Designing an antibody Fv against a restriction endonuclease domain-containing protein from Cyanophyceae

Our target is a restriction endonuclease domain-containing protein from Cyanophyceae, and the sequence shown may be one domain of it: MPSLETSLPPDWVFIETWVDATSRIPYVLMVVADQKGNYKIYDPKENYKSILESNRYEDVEEFLLEDEYDLVGKRFSDQVLTPPQLAA

The binder is an antibody Fv, with the heavy and light chains each numbered sequentially from their own first residue, and it starts as: VH: QVQLQESGPGLVKPSETLSLTCTVSGYKNVSFFDINWIRQPFGKGLEWMGYIDYKGETYFNPSLKNRVTISRDTSKNQFSLKLSSVTAADTAVYYCARLRGLTQLAYWGQGTTVTVSS VL: DIQMTQSPSSLSASVGDRVTITCRASQDISDKLNWYQQKPGKAPKLLIYYADELQSGVPSRFSGSGSGTDYTFTISSLQPEDIATYFCQQGDSYPWTFGGGTKLEIK

Computed backbone of the complex, before any changes:
């Protein structure tokens, strides 16, 4: 098996999951923050089309809360990963 | 809470331009909203007229034969509809509606009636 | 343009009845079908989006189903406040189009 290299996309900093659980099938949206300080709301069910973009996180948060979405789970943050060093 | 309110003249003469304003209240920055215009002629169904999205880009129903213009002035929390060369067939209740997500017309104004008559 | 054929155009039912309304799209709309309730003198109110998702605050007696071209709206137990005209609408392709409506009355 070839060595595994973990590389995170360099253009994002964190991801959040937001859910509308008002029906039996929750509707899920994804917030992505990039390294340039932009925040986008994506709709995975619509082939990741963008709903909104802003350079201020509070704009995204207020927009989602107005539409009755809630943040679910922890924010997933991009971190620089050092691959494990294998014994020679 | 977000509210939408349509306004404009209730009576418009044939061949003139119908102009309506949708005023949005209860939100800090309405430039993030996608606003659609829908009309309902009396005794008939609903007709989607077009939208303006949060980037300011527009699309209009081709059935209106390029008579429609949609614009916005977000510094005034206002969105505008113009329909040129009106006839009696344009008599209807006109609604503005905000999209929720990409497809959901979830937030509607109360509607405003426009009558086209001499 | 995608044509939406809604049936029946009118319907009379008793309180407690199960009510079913159908919409057929002229082509596959990938479940991008919404249902609205409109009471006299009022704006339409969204009830169901994406074929089967219930909008916030909508009672659970309302439901939607279907796929492809054929979609169904159901009221499981009709209440007096459900007297209205109901519309379907496809959100798959511009221009967005609505069904002709179903006027629902209580016997």
């Amino acid at each position: 098996m070839p060595s595994l290299e973990t590389s995170l996309p360099p253009d994002w900093v964190f991801i959040e999951t937001w859910v509308d659980a008002t029906s039996r099938i929750p509707y899920v949206l994804m917030v992505v923050a990039d390294q340039k300080g932009n925040y986008k709301i994506y709709d995975p069910k619509e082939n990741y089309k963008s709903i909104l973009e802003s350079n201020r996180y509070e704009d995204v948060e207020e927009f989602l809360l107005e539409d009755e979405y809630d943040l679910v789970g922890k924010r997933f943050s991009d971190q620089v990963l050092t691959p494990p060093q294998l014994a020679a | 809470q977000v509210q939408l309110q349509e306004s404009g003249p209730g009576l418009v003469k044939p061949s003139e331009t119908l102009s309506l304003t949708c005023t949005v209240s209860g939100y800090k920055n309405v430039s993030f909203f996608d606003i659609n215009w829908i009309r309902q002629p009396f005794g008939k169904g609903l007709e989607w007229m077009g939208y303006i999205d949060y980037k300011g880009e527009t699309y209009f129903n081709p059935s209106l034969k390029n008579r429609v213009t949609i614009s916005r002035d977000t510094s005034k929390n206002q969105f505008s509809l113009k329909l040129s060369s009106v006839t009696a067939a344009d008599t209807a209740v006109y609604y503005c509606a905000r999209l929720r997500g990409l497809t959901q017309l979830a937030y509607w104004g109360q509607g405003t009636t426009v009558t086209v008559s001499s | 343009d995608i044509q939406m054929t809604q049936s029946p155009s009118s319907l009379s039912a008793s309180v407690g009845d199960r009510v079913t309304i159908t919409c057929r799209a002229s082509q596959d709309i990938s479940d991008k079908l919404n249902w609205y309730q409109q009471k006299p003198g009022k704006a339409p109110k969204l009830l169901i989006y994406y074929a089967d998702e219930l909008q916030s605050g909508v009672p659970s007696r309302f439901s939607g189903s279907g796929s492809g071209t054929d979609y169904t709206f159901t009221i499981s137990s009709l209440q007096p406040e459900d007297i209205a005209t109901y519309f379907c609408q496809q959100g798959d392709s511009y221009p967005w189009t609505f069904g002709g409506g179903t006027k629902l009355e209580i016997k």

Everything I describe, structures and outcomes alike, is computed by a structure prediction model rather than measured, and real binding may differ.

The first mutant carries two substitutions, heavy Lys28Ser + light Asp52Leu, and by the model it is more likely to bind than the starting design. Heavy residue 28 sits in CDR-H1, facing the target helix that carries Glu62. The lysine forms a salt bridge with Glu62; the serine replaces it with a hydrogen bond to the same residue. Light residue 52 is in CDR-L2, where both the old aspartate and the new leucine pack against target Ile25. Leucine is probably the more natural partner for isoleucine, since both are hydrophobic. Still, the two changes arrive together, so neither can be given the credit. Elsewhere, heavy Tyr27 gains packing on Glu62, while light Tyr49 loses its packing on target Tyr27. Both substitutions are carried forward, and this mutant becomes the reference.

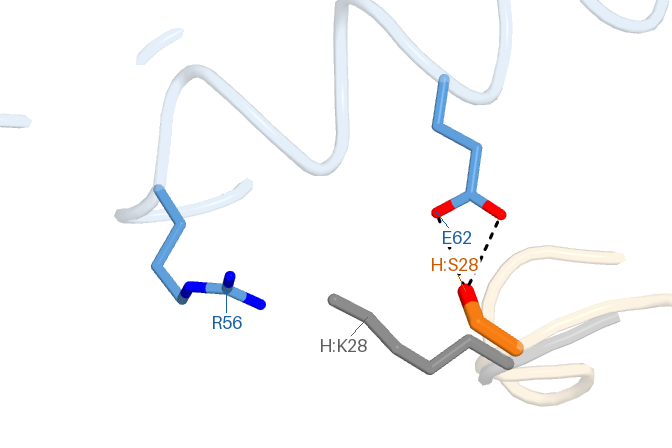
Heavy Lys28Ser in close-up with target residues Arg56 and Glu62; the old side chain is gray, the new one orange and the target's residues blue. Throughout, dashed lines are the polar contacts of just the one model drawn; the text counts only contacts that most of the models share.

Next comes heavy Tyr107Trp, in CDR-H3, and this substitution is predicted to impair binding. In the reference, Tyr107 makes a hydrogen bond to target Asp67. Tryptophan is also aromatic, but it is bulkier, and here it has only slight contact with Glu66 and Asp67, with no hydrogen bond to either. The lost polar contact with an acidic residue is a likely part of the cost. Light Glu53 also loses a hydrogen bond to target Ser23 in this model. The reference keeps its tyrosine.

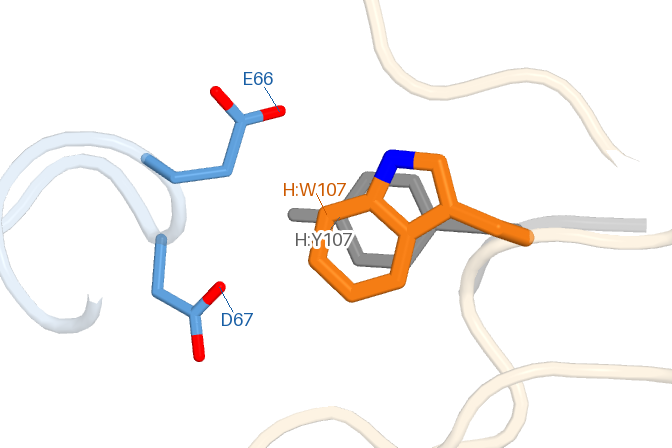
Heavy Tyr107Trp in close-up with target residues Glu66 and Asp67.

We return to CDR-H1 for heavy Phe32Val. This mutant is superior to the reference by the score. Phe32 packs on target Leu52, Ser54, Asp59 and Phe63, a patch between a strand and a helix. Valine is much smaller, yet it keeps Leu52, Asp59 and Phe63 and gives up only Ser54. At the same time, the neighboring heavy Asn29 gains a hydrogen bond to Asp59. My inference is that a compact hydrophobic side chain is enough for this patch. The gain is not free of losses: on the light chain, Leu52 no longer packs on Ile25, and Glu53 loses its hydrogen bond to Ser23. Valine 32 is carried forward, and we have a new reference.

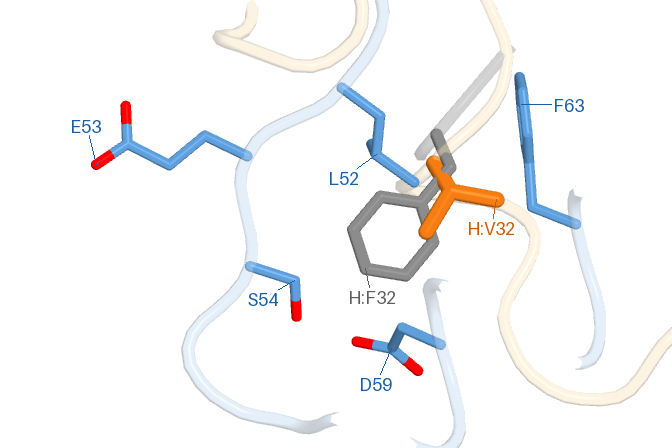
Heavy Phe32Val in close-up with target residues Leu52, Glu53, Ser54, Asp59 and Phe63.

One residue along is heavy Phe33Tyr, which adds a single hydroxyl group to the ring. The model expects this mutant to be far less likely to bind. Before the change, Phe33 packs on target Phe63, and afterwards Tyr33 does the same. The backbone of heavy Val2 even gains a hydrogen bond to Glu66. The contacts therefore do not account for so large a drop. The added polarity beside a hydrophobic phenylalanine may be unwelcome, but that is only a suggestion. Phe33 stays.

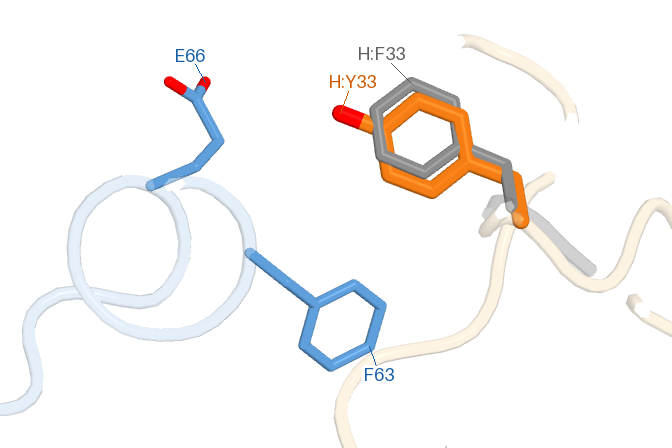
Heavy Phe33Tyr in close-up with target residues Phe63 and Glu66.

Heavy Tyr27Phe, also in CDR-H1, makes the opposite exchange and removes a hydroxyl. The score barely distinguishes it from the reference. Tyr27 packs on target Glu62 and Glu66, and its side chain hydrogen bonds to the backbone of Phe63. Phenylalanine loses that hydrogen bond but packs on Glu62, Phe63 and Glu66. Around it, the contacts reshuffle: the backbones of heavy Val2 and Ser28 gain hydrogen bonds to Glu66 and Glu62, and Asn29 packs on Asp59, while heavy Tyr54 and light Glu53 each lose a hydrogen bond to the target's backbone. It seems that the aromatic ring matters more here than the hydroxyl. With no clear gain, the reference is unchanged.

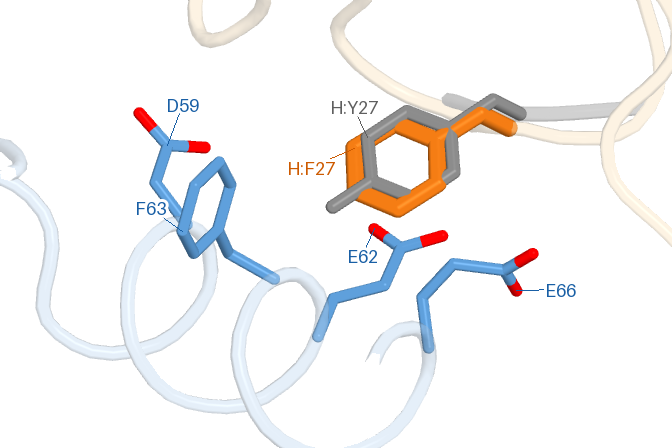
Heavy Tyr27Phe in close-up with target residues Asp59, Glu62, Phe63 and Glu66.

Now for CDR-H3 and heavy Arg100Glu, a full reversal of charge. Predicted binding is severely weakened. Arg100 has a busy role in the reference: a salt bridge with target Asp20, a hydrogen bond to the backbone of Asp67, and packing on Asp67. With glutamate, the model cannot place the binder on the target with confidence, so there are no new contacts to read. Repulsion is the plausible reason, because a negative side chain would now face Asp20 and Asp67. Arg100 is retained.

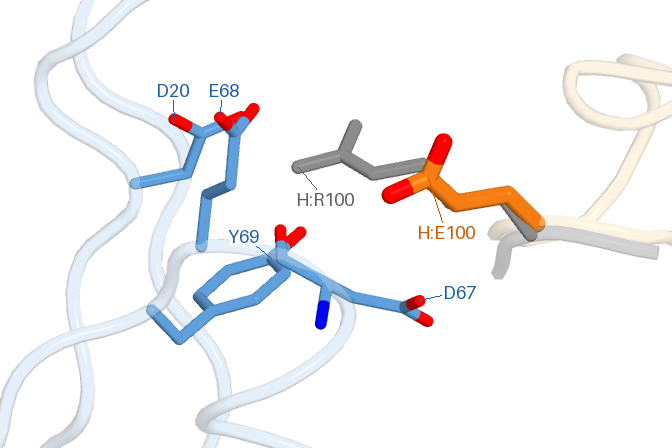
Heavy Arg100Glu laid onto the earlier design's pose, with target residues Asp20, Asp67, Glu68 and Tyr69.

Heavy Ser28Asn goes back to the CDR-H1 position changed in the first mutant. Predicted binding is about level with the reference. Ser28 hydrogen bonds to target Glu62; Asn28 has only a marginal contact with it. Light Tyr49 gains a hydrogen bond to Asp20 in the same model. Both side chains are small to medium, polar and uncharged, and the result suggests that the hydrogen bond from Ser28 is not critical. Serine remains in the reference.

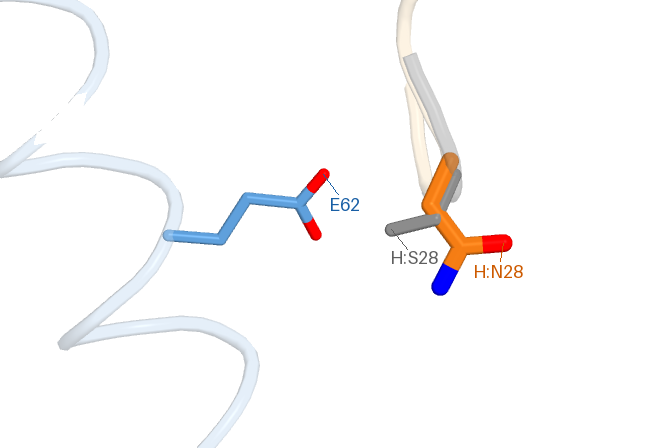
Heavy Ser28Asn in close-up with target residue Glu62.

The following mutant combines heavy Ser28His + heavy Arg98Asn, and it is far inferior to the reference by the score. Residue 28 is in CDR-H1, where serine hydrogen bonds to Glu62. Residue 98 is in CDR-H3, where arginine forms a salt bridge with Asp67. The model finds no reliable placement for this mutant, so the fate of either contact is unknown. Asparagine carries no charge and cannot replace the salt bridge, which may contribute, but the pair does not tell us which substitution does the damage. Neither is kept.

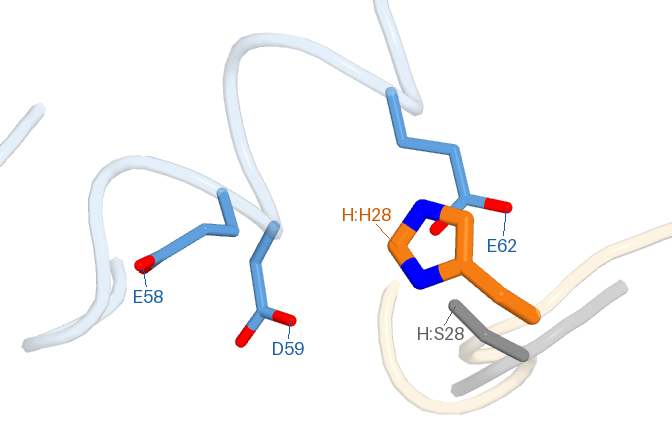
Heavy Ser28His laid onto the earlier design's pose, with target residues Glu58, Asp59 and Glu62.

Heavy Asn29Glu is again in CDR-H1, and it is predicted to impair binding badly. Asn29 is the residue that hydrogen bonds to target Asp59 in the reference. Once glutamate takes its place, the predicted complex is no longer trustworthy, and no contacts can be assigned. Placing a negative charge next to an aspartate is a likely source of trouble. Asn29 stays.

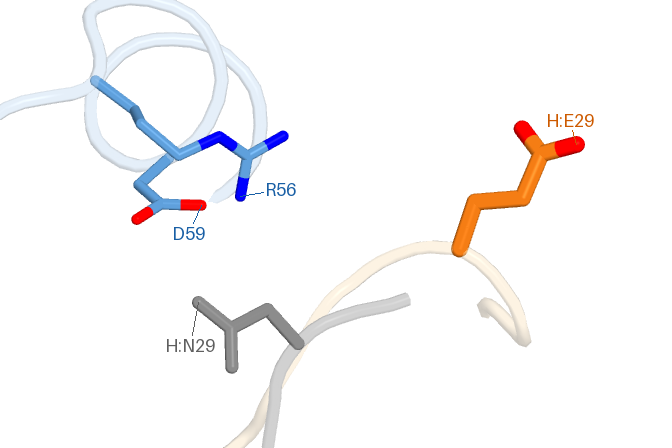
Heavy Asn29Glu laid onto the earlier design's pose, with target residues Arg56 and Asp59.

In CDR-H3, heavy Gly101Arg swaps the smallest residue for a long, positive one. By the model, this mutant is neither more nor less likely to bind. Gly101 has only slight contact with target Ile51 and Asp67. Arg101 forms a salt bridge with Asp20 and packs on Tyr27, and its neighbor Arg100 gains a salt bridge with Glu68. Heavy Tyr107 adds packing on Asp67, and light Tyr49 a hydrogen bond to Ser23. Against that, heavy Leu102 stops packing on Lys49, and light Glu53 loses its hydrogen bond to the backbone of Ile25. Positive charge suits this acidic area, but Arg100 already supplies it, which may be why a second arginine adds so little. Glycine is kept.

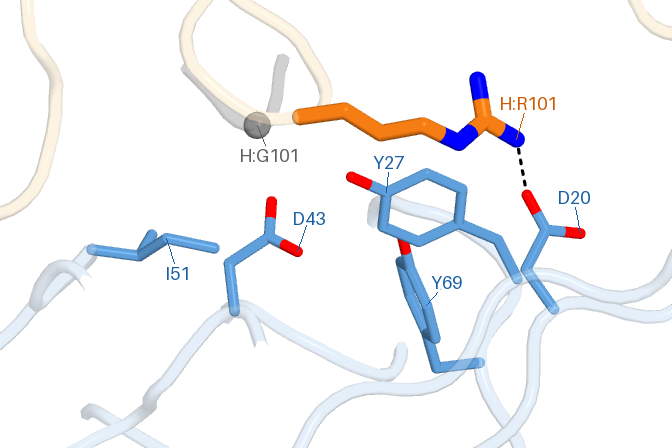
Heavy Gly101Arg in close-up with target residues Asp20, Tyr27, Asp43, Ile51 and Tyr69.

On the light chain, Tyr49Lys changes a framework residue next to CDR-L2. It leaves predicted binding essentially where it was. Tyr49 has only light contact with target Asp20 and Ser23 in this reference, whereas Lys49 forms a salt bridge with Asp20 and a hydrogen bond to Ser23. Two contacts disappear nearby: light Tyr50 no longer hydrogen bonds to Glu46, and the backbone of light Leu52 no longer hydrogen bonds to Arg24. Those losses may offset the new salt bridge. Tyr49 remains.

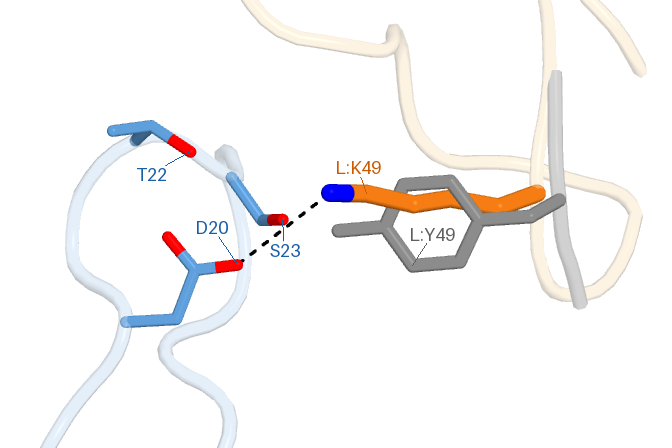
Light Tyr49Lys in close-up with target residues Asp20, Thr22 and Ser23.

Heavy Arg100Lys revisits the CDR-H3 arginine, this time preserving its charge. The mutant scores on a par with the reference. Lys100 keeps the salt bridge with Asp20, the hydrogen bond to the backbone of Asp67 and the packing on Asp67, and it adds a salt bridge with Glu68. The one listed loss is the hydrogen bond from the backbone of light Leu52 to Arg24. Set beside the glutamate mutant, this points to positive charge as the main requirement at position 100. Arginine stays in the reference.

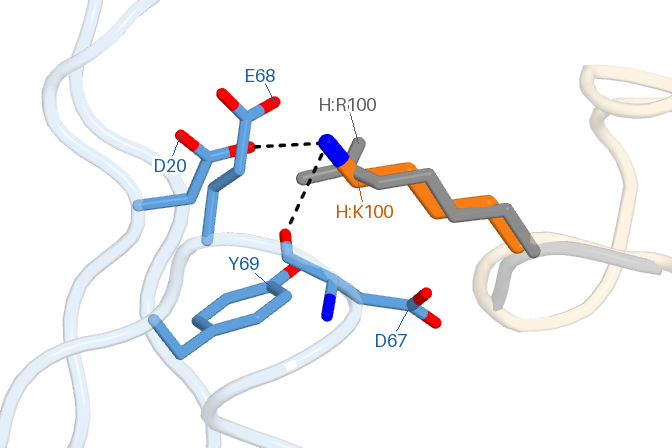
Heavy Arg100Lys in close-up with target residues Asp20, Asp67, Glu68 and Tyr69.

Light Tyr50Leu, in CDR-L2, is less likely to bind, by the model. Tyr50 hydrogen bonds to target Tyr27 and Glu46 and also packs on Tyr27. Leucine holds on to the packing but has no polar group in its side chain, so both hydrogen bonds go. Their loss is the simplest explanation for the weaker prediction. Tyr50 is retained.

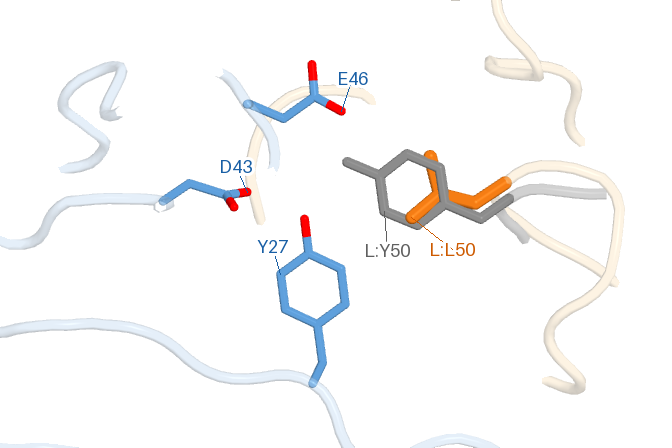
Light Tyr50Leu in close-up with target residues Tyr27, Asp43 and Glu46.

Heavy Arg98Tyr now changes the other CDR-H3 arginine on its own. Predicted binding falls steeply. Arg98 forms a salt bridge with target Asp67, and with tyrosine the model again fails to settle on a dependable complex. Tyrosine is polar and aromatic but uncharged, so the missing positive charge is the probable cause. This also makes the loss of Arg98 a credible contributor to the failure of the earlier double mutant, though it does not clear His28. Arg98 stays.

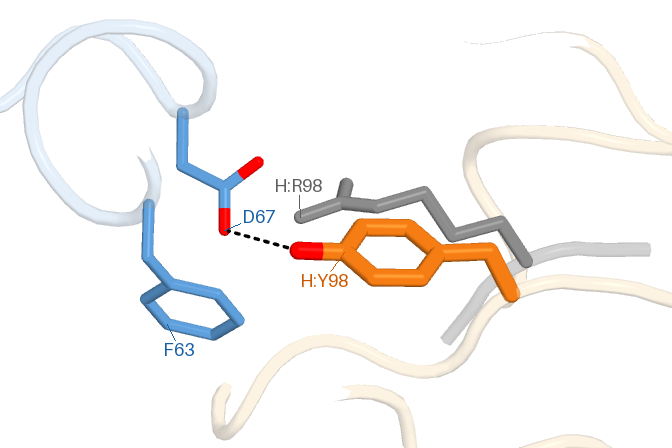
Heavy Arg98Tyr in close-up with target residues Phe63 and Asp67.

Light Glu53Tyr replaces an acidic residue in CDR-L2 with an aromatic one, and it is predicted to strengthen binding. Glu53 packs on target Ile25 and hydrogen bonds to its backbone. Tyr53 gives up that hydrogen bond but packs on Ile25, Pro26, Tyr27 and Lys45. The broader packing of a large aromatic side chain is a reasonable explanation. Heavy Arg100 also gains packing on Tyr69, and light Tyr49 gains a hydrogen bond to Asp20 and packing on Tyr27. In exchange, light Tyr50 loses its hydrogen bond to Glu46, and the backbone of Leu52 loses the one to Arg24. Tyr53 is carried forward into a new reference.

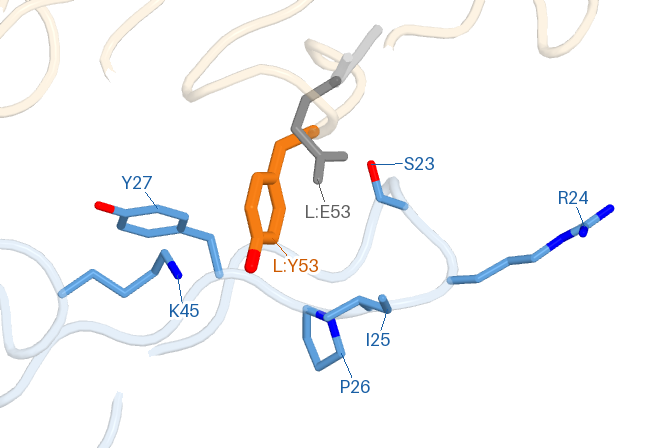
Light Glu53Tyr in close-up with target residues Ser23, Arg24, Ile25, Pro26, Tyr27 and Lys45.

With that background, light Tyr49Asp is inferior by the score. Tyr49 now hydrogen bonds to target Asp20 and packs on Tyr27, but Asp49 has no stable contact with the target. Some neighbors gain: Tyr50 hydrogen bonds to Glu46, Leu52 packs on Ile25, and Ser56 packs on Thr22. Others lose: heavy Arg100 leaves Tyr69, Tyr50 drops its hydrogen bond to the backbone of Lys45, and Tyr53 leaves Pro26. A short, negative side chain is a poor match for nearby Asp20, which may explain the decline. Tyr49 is kept.

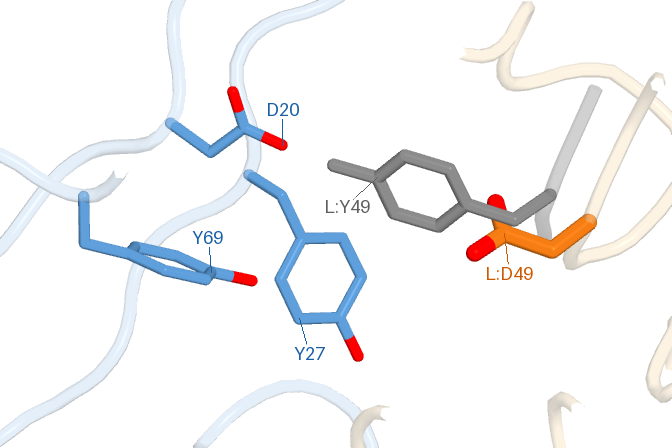
Light Tyr49Asp in close-up with target residues Asp20, Tyr27 and Tyr69.

That leaves the mutant with light Tyr53 as the best overall. It combines heavy Lys28Ser, heavy Phe32Val, light Asp52Leu and light Glu53Tyr, and by the model it is far more likely to bind than the starting design: VH: QVQLQESGPGLVKPSETLSLTCTVSGYSNVSVFDINWIRQPFGKGLEWMGYIDYKGETYFNPSLKNRVTISRDTSKNQFSLKLSSVTAADTAVYYCARLRGLTQLAYWGQGTTVTVSS VL: DIQMTQSPSSLSASVGDRVTITCRASQDISDKLNWYQQKPGKAPKLLIYYALYLQSGVPSRFSGSGSGTDYTFTISSLQPEDIATYFCQQGDSYPWTFGGGTKLEIK

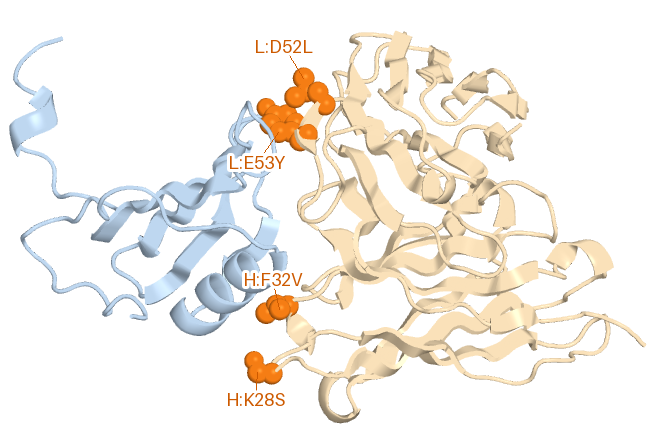
The whole final complex, with the target in pale blue, the binder in pale orange, and the side chains that differ from the start as orange spheres.

So what does this target want from a binder? The predictions favor positive charge from CDR-H3 against its acidic surface. Heavy position 100 accepts arginine or lysine near Asp20 and Asp67, but not glutamate. Position 98 appears to need arginine opposite Asp67; tyrosine fails there alone, and asparagine fails alongside His28. Tyr107 is preferred to tryptophan, while position 101 tolerates glycine or arginine.

In CDR-H1, the predictions favor an aromatic residue at 27, valine over phenylalanine at 32, and phenylalanine rather than tyrosine at 33, where the contacts do not explain why. Asn29 suits Asp59 better than glutamate does. Position 28 accepts serine or asparagine about equally; histidine was never tried there alone.

On the light chain, tyrosine is favored over leucine at 50 and over glutamate at 53, where it covers Ile25, Pro26, Tyr27 and Lys45. Position 49 takes tyrosine or lysine but not aspartate. The value of Leu52 remains uncertain, because it arrived together with heavy Ser28 and has no listed contact in the final model. Heavy Leu102 and light Lys32 also touch the target, but neither was varied. Above all, the predictions advise against placing new negative charge opposite Asp20, Asp59 or Asp67.